# Redesigning a minibinder for a DUF2384 protein

The target is a DUF2384 domain-containing protein from Deferribacterales.

Target sequence: MLANREEFLPEHIDPKKLNHVALKSFFNICEKWGIKSYKDQMTLLGLTSKSTFYEWKKNLQGNLSKDTLERISYILGIYKALQILLPYSANEWIKTKNPIFDDRTPLEIMLKGRVADLYIIKRYLDAERGSLYD

Starting binder, our first template: MKKKLKENLKFLIKFYNSLFSDDDDEESKFGFKFAVYVMFSDEELEIFKKYFKDGKDLLEFVKKVKTPEGLEKYFK

Nothing here is measured: all structures and effects on binding are computed predictions.

## Glu43 to Asp

Glu43, in the binder's third helix, has no steady target contact. Would the Asp mutant bind less well than the template?

Prediction: No, about as well. Asp makes no lasting contact either, so shortening this acid probably matters little. The template stays.

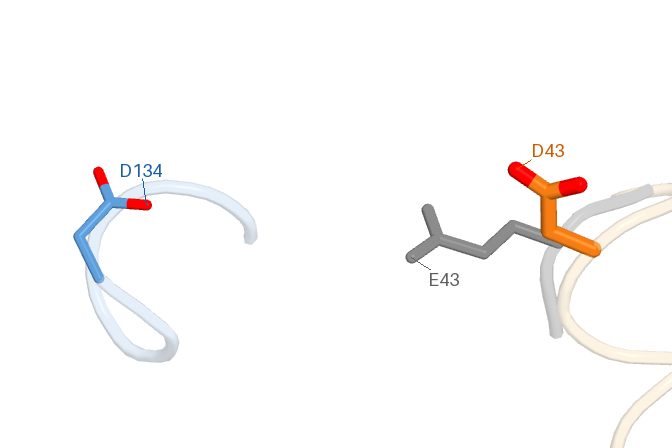
Glu43 to Asp near target Asp134, with the old side chain gray, the new one orange and target residues blue. Dashes in these pictures mark polar contacts in a single prediction; the discussion ignores those that don't recur across predictions.

## Met39 to Tyr, Phe40 to Gln

Met39, in helix 2, rests against target Leu76 and Lys80. The loop residue Phe40 touches that lysine too, and hydrogen-bonds through the backbone to target Arg5. Can I make both replacements without losing binding?

Prediction: No, binding likely drops. Tyr39 keeps the methionine's contacts, but Gln40 only grazes Lys80 and loses the Arg5 bond. That casts suspicion on Gln40, though neither replacement is tested alone.

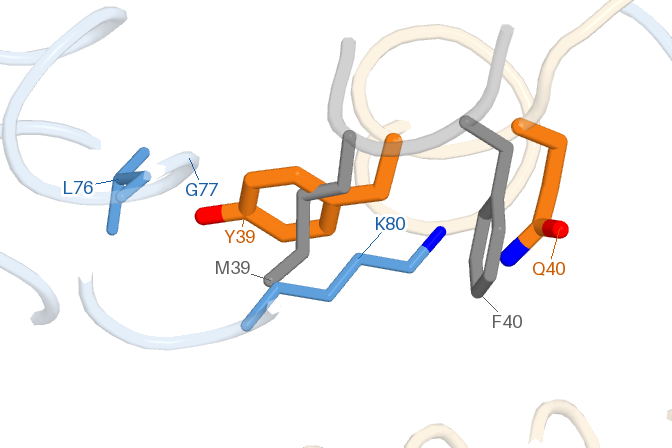
Met39 to Tyr and Phe40 to Gln, with target Leu76, Gly77 and Lys80.

## Phe11 to Trp, Phe20 to Asp

In helix 1, Phe11 nestles among target Tyr79, Lys80, Gln83 and Ile84, while Phe20 brushes target Lys24. What's the verdict on this pair?

Prediction: Unfavorable, with weaker binding. Trp11 hydrogen-bonds to Gln83 but leaves Tyr79, and Asp20 finds no partner. Binder Leu19 also loses target Lys24 and Ser25. Either replacement could be unsettling the helix's fit.

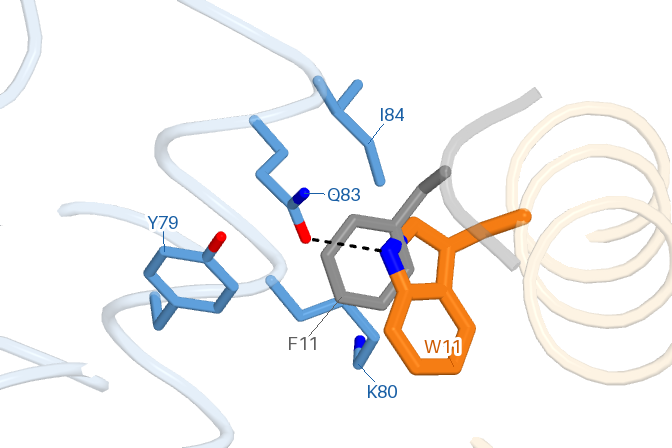
Phe11 to Trp, with target Tyr79, Lys80, Gln83 and Ile84.

## Val38 to Tyr, Met39 to Trp

In helix 2, Val38 touches target Ser73, and Met39 lies against target Leu76 and Lys80. Is this mutant an upgrade or a downgrade?

Prediction: Neither, a sideways move. Trp39 reaches Ser73 and Leu76, while Tyr38 hardly engages. The binder shifts, gaining contacts around target Lys24 and losing them at Arg129, changes that may cancel out.

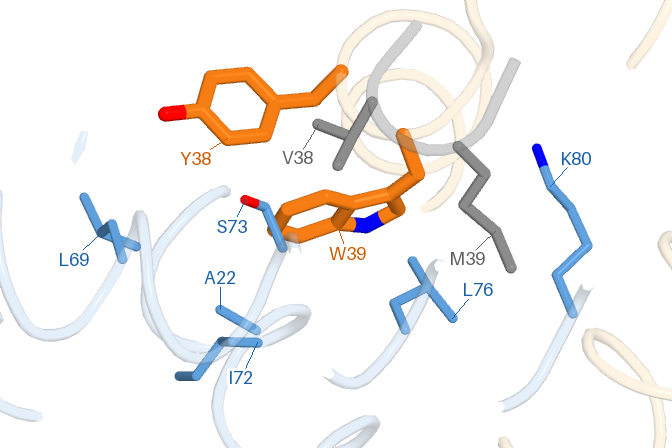
Val38 to Tyr and Met39 to Trp, with target residues including Ser73, Leu76 and Lys80.

## Glu27 to Asp, Glu46 to Gln

Glu27, in helix 2, hydrogen-bonds to target His20 and forms a salt bridge with target Lys24. Glu46, in helix 3, skims target Asn4. Would these replacements disrupt binding?

Prediction: No, binding looks undisturbed. Asp27 pairs with target Lys17 instead, perhaps trading one salt bridge for an equivalent one. Gln46 remains peripheral.

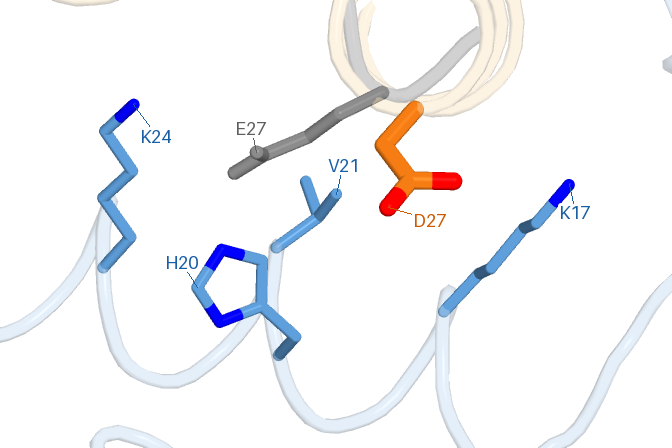
Glu27 to Asp, with target Lys17, His20, Val21 and Lys24.

## Ser21 to Pro, Asp42 to Glu

Ser21 sits in a loop with no steady target contact, and Asp42, in helix 3, forms a salt bridge with target Arg5. Would this mutant bind less well than the template?

Prediction: No, about equally. Pro21 stays off the target, and Glu42 touches Arg5 without the salt bridge, suggesting that this charge pair is dispensable.

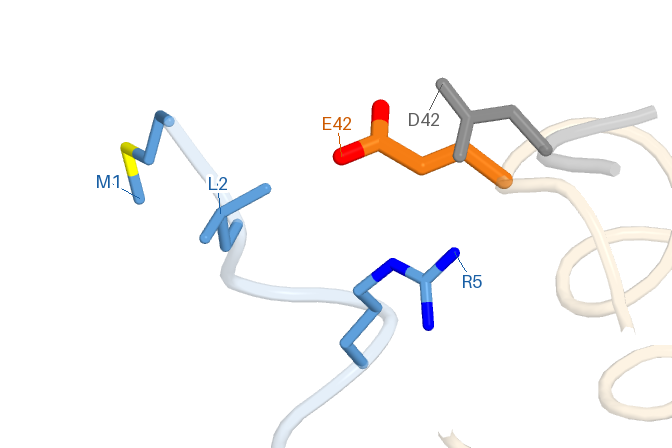
Asp42 to Glu, with target Met1, Leu2 and Arg5.

## Phe11 to Tyr

This replacement adds a hydroxyl to the ring lying among target Tyr79, Lys80, Gln83 and Ile84. Can I make it without losing binding?

Prediction: No, binding likely falls. Tyr11 keeps the same neighbors, so its own contacts don't explain the loss, although binder Glu7 lets go of target Ile84 and Arg129. Since the Trp11 mutant also suffers, the site may suit a ring no larger or more polar than Phe.

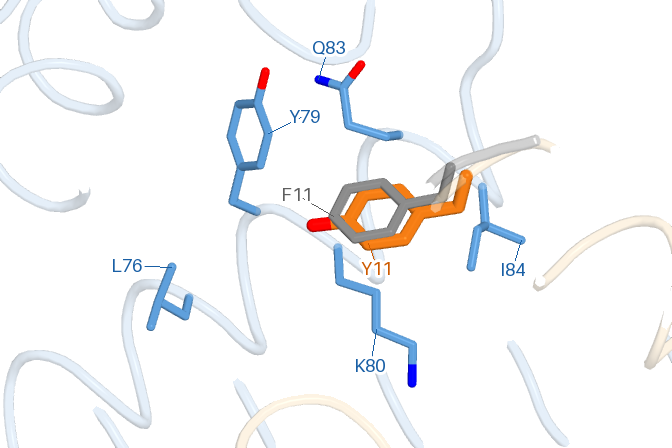
Phe11 to Tyr, with target Leu76, Tyr79, Lys80, Gln83 and Ile84.

## Asn8 to Phe

Binder Asn8, in helix 1, hydrogen-bonds to target Arg129. What's the verdict on putting Phe here?

Prediction: Favorable, with stronger binding. The new ring settles on target Ile84, which binder Phe11 gives up. Covering this hydrophobic side chain is plausibly worth more than a hydrogen bond that competes with water. This mutant becomes the template.

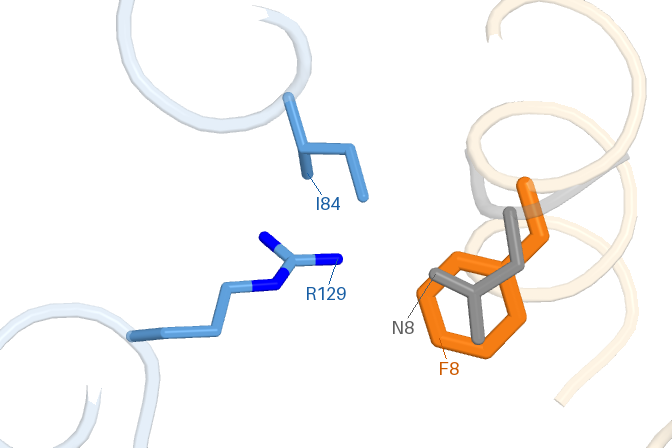
Asn8 to Phe, with target Ile84 and Arg129.

## Lys4 to Leu, Leu19 to Phe

Both positions are in helix 1. Lys4 has no steady contact in the current template. Leu19 touches target Lys24, Ser25 and Asn28, with a backbone hydrogen bond to the lysine. Is the pair an upgrade or a downgrade?

Prediction: An upgrade. Leu4 leans on target Tyr133. Phe19 leaves Lys24 but keeps Ser25 and Asn28 and extends to Ile29, Lys32 and Tyr79, while binder Asp23 picks up a salt bridge to Lys24. Broader hydrophobic coverage is the likely reason, though the credit cannot be divided. Both replacements join the template.

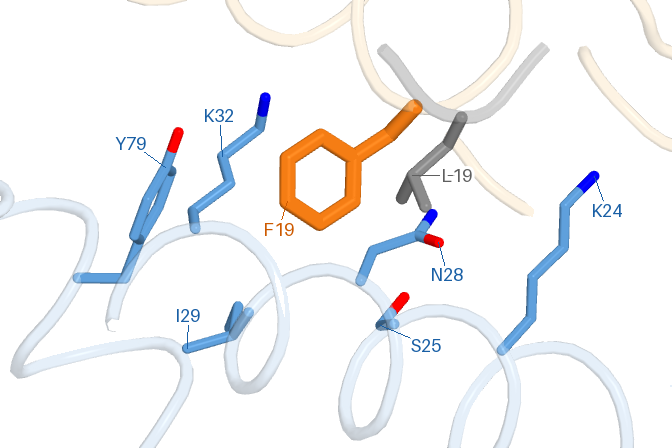
Leu19 to Phe, with target Lys24, Ser25, Asn28, Ile29, Lys32 and Tyr79.

## Phe40 to Asp, Gly55 to Tyr

Phe40 contacts target Arg5 and Lys80. Gly55, in helix 4, makes a backbone-to-backbone hydrogen bond with target Glu7. Would these replacements disrupt binding?

Prediction: Yes, severely. Asp40 makes only glancing contacts, despite the positive residues around it. Tyr55 touches target Phe8 but loses the backbone bond, which may need glycine's small size. Either change, or both, could be responsible, and the template stays.

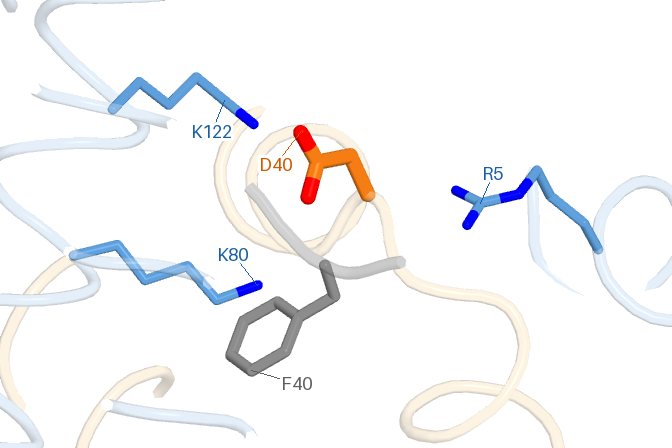
Phe40 to Asp, with target Arg5, Lys80 and Lys122.

## Phe20 to Trp

In this template, Phe20 rests on target Val21. Would the Trp mutant bind less well?

Prediction: No, about as well. Trp20 keeps Val21 and adds target Lys24, while binder Glu27 loses its salt bridge to that lysine. The exchange seems even, and Phe stays.

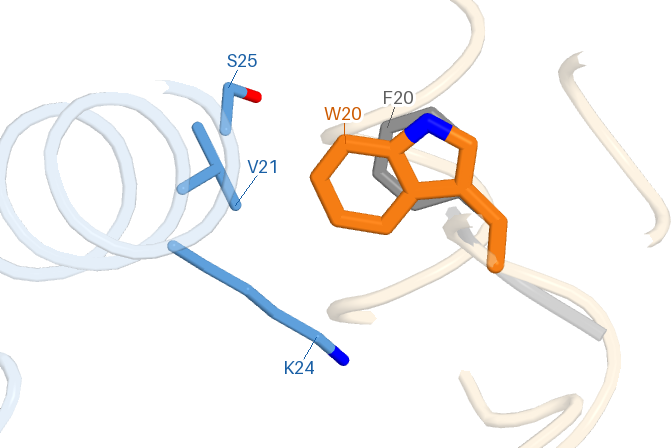
Phe20 to Trp, with target Val21, Lys24 and Ser25.

## Phe20 to His

Here a smaller, more polar ring replaces the one touching target Val21. Can I make this change without losing binding?

Prediction: No, binding likely weakens. His20 has no steady contact, and binder Ser18 and Asp23 lose their bonds to target Lys32 and Lys24. Taken with the Trp and Asp mutants, this suggests that position 20 needs a large hydrophobic side chain.

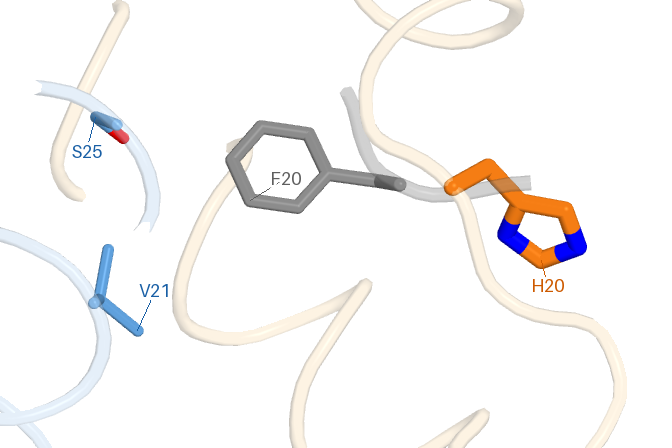
Phe20 to His, with target Val21 and Ser25.

## Phe30 to Leu

Phe30, in helix 2, spans target Pro10, Lys17, Leu18 and Val21. What's the verdict on Leu?

Prediction: Indifferent, with no real change. Leu30 misses Val21 but keeps the rest, and binder Phe34 gains target Leu76. An aliphatic side chain appears sufficient here.

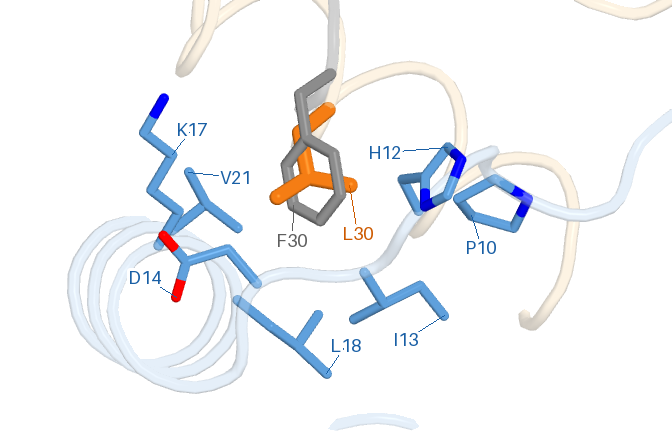
Phe30 to Leu, with target residues including Pro10, Lys17, Leu18 and Val21.

## Phe20 to Trp, Phe34 to Trp

Phe20 touches target Val21, and Phe34, in helix 2, touches target Leu18. Is the double Trp mutant an upgrade or a downgrade?

Prediction: An upgrade, even though binder Glu27 loses its polar bonds. Trp20 stays on Val21, while Trp34 spreads across target Leu18, Val21, Ala22 and Leu76. Trp20 alone changes little, so the gain probably comes from Trp34 filling this hydrophobic patch, possibly with help from Trp20. Both enter the template.

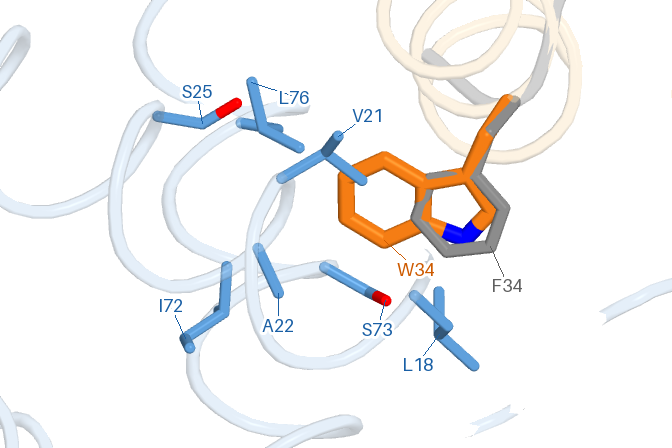
Phe34 to Trp, with target residues including Leu18, Val21, Ala22 and Leu76.

## Glu7 to Ile, Val38 to Lys

Binder Glu7, in helix 1, no longer has a steady contact, and Val38 touches target Ser73. Would these replacements disrupt binding?

Prediction: No, binding looks unaffected. Ile7 reaches target Ile84, Lys38 skims target Ser73 and Leu76, and binder Phe15 loses Leu76. Ile7 may add little because binder Phe8 and Phe11 already cover Ile84.

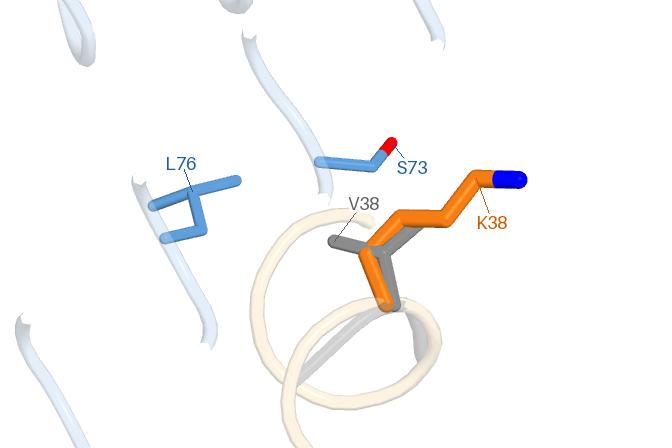
Val38 to Lys, with target Ser73 and Leu76.

## Ser18 to Glu, Lys33 to Leu

Ser18, in helix 1, hydrogen-bonds to target Lys32. Lys33, in helix 2, brushes target Phe8 and Pro10. Would this mutant bind less well than the template?

Prediction: No, much the same. Glu18 forms a salt bridge with Lys32 and Leu33 settles against Pro10. These contacts may be too exposed to water to add much.

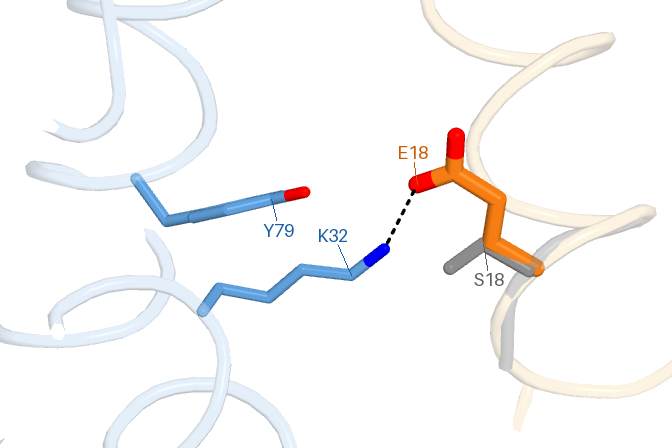
Ser18 to Glu, with target Lys32 and Tyr79.

## Val38 to Lys

This time Val38, beside target Ser73, is replaced alone. Can I do that without losing binding?

Prediction: Yes, binding should hold steady. Lys38 again makes only light contact with target Ser73 and Leu76. With Tyr also tolerated in an earlier pair, this position seems to contribute little.

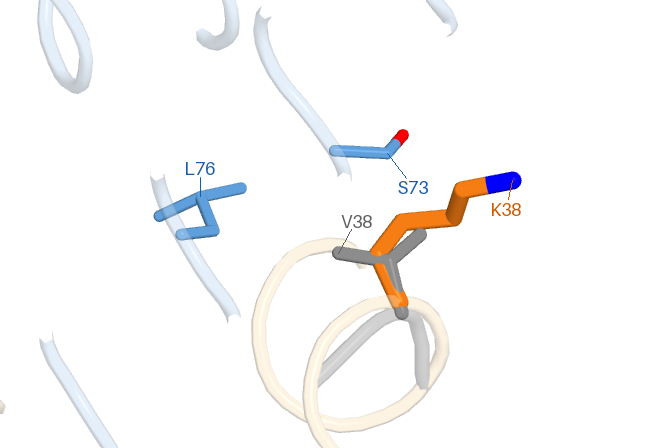
Val38 to Lys, with target Ser73 and Leu76.

## Asp23 to Ser, Glu27 to Asp

The loop residue Asp23 forms a salt bridge with target Lys24, and Glu27 lies against target His20. What's the verdict on this pair?

Prediction: Indifferent, with binding essentially unchanged. Asp27 keeps His20, while Ser23 loses the salt bridge, another sign that these charge pairs are optional.

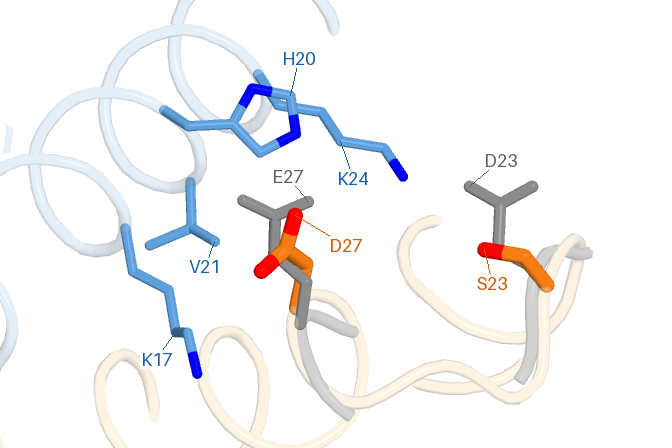
Asp23 to Ser and Glu27 to Asp, with target Lys17, His20, Val21 and Lys24.

## The resulting design

The best design carries Lys4 to Leu, Asn8 to Phe, Leu19 to Phe, Phe20 to Trp and Phe34 to Trp. It is predicted to bind far better than the starting binder, with a confidently modelled interface.

Final sequence: MKKLLKEFLKFLIKFYNSFWSDDDDEESKFGFKWAVYVMFSDEELEIFKKYFKDGKDLLEFVKKVKTPEGLEKYFK

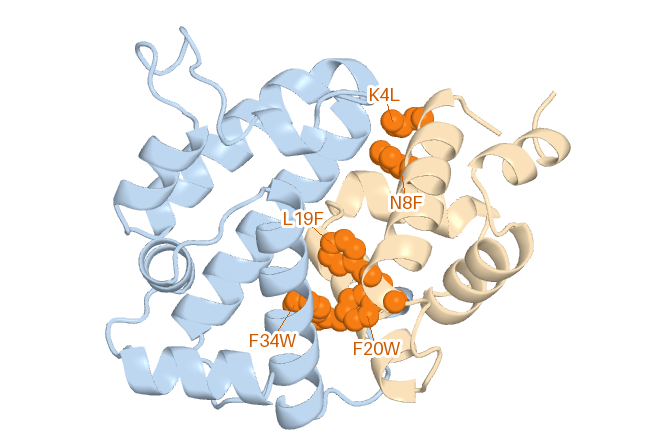
The final complex, with the target pale blue, the binder pale orange and the replaced side chains as orange spheres.

## What this target wants

The predictions favor large hydrophobic side chains along the binder's first two helices. They point to Phe at position 8 against target Ile84, Phe at 11 between target Tyr79 and Ile84, and Trp at 34 across target Leu18, Val21, Ala22 and Leu76. Leu4 on target Tyr133 and Phe19 near target Ile29 are favored as a pair. Position 20 takes Phe or Trp against target Val21, and position 30 takes Phe or Leu.

Binder Tyr37, Leu45, Phe48 and Leu58 surround target Phe8 in the model, though none is varied here. Binder Phe40 and Gly55, which make backbone bonds to the target, look worth keeping, although the evidence comes only from paired replacements.

The predictions argue against enlarging Phe11 or putting polar residues at 20 or 40. Binder positions 18, 23, 27, 38, 42 and 43 tolerate the replacements tried, and rearranging salt bridges brings no predicted gain.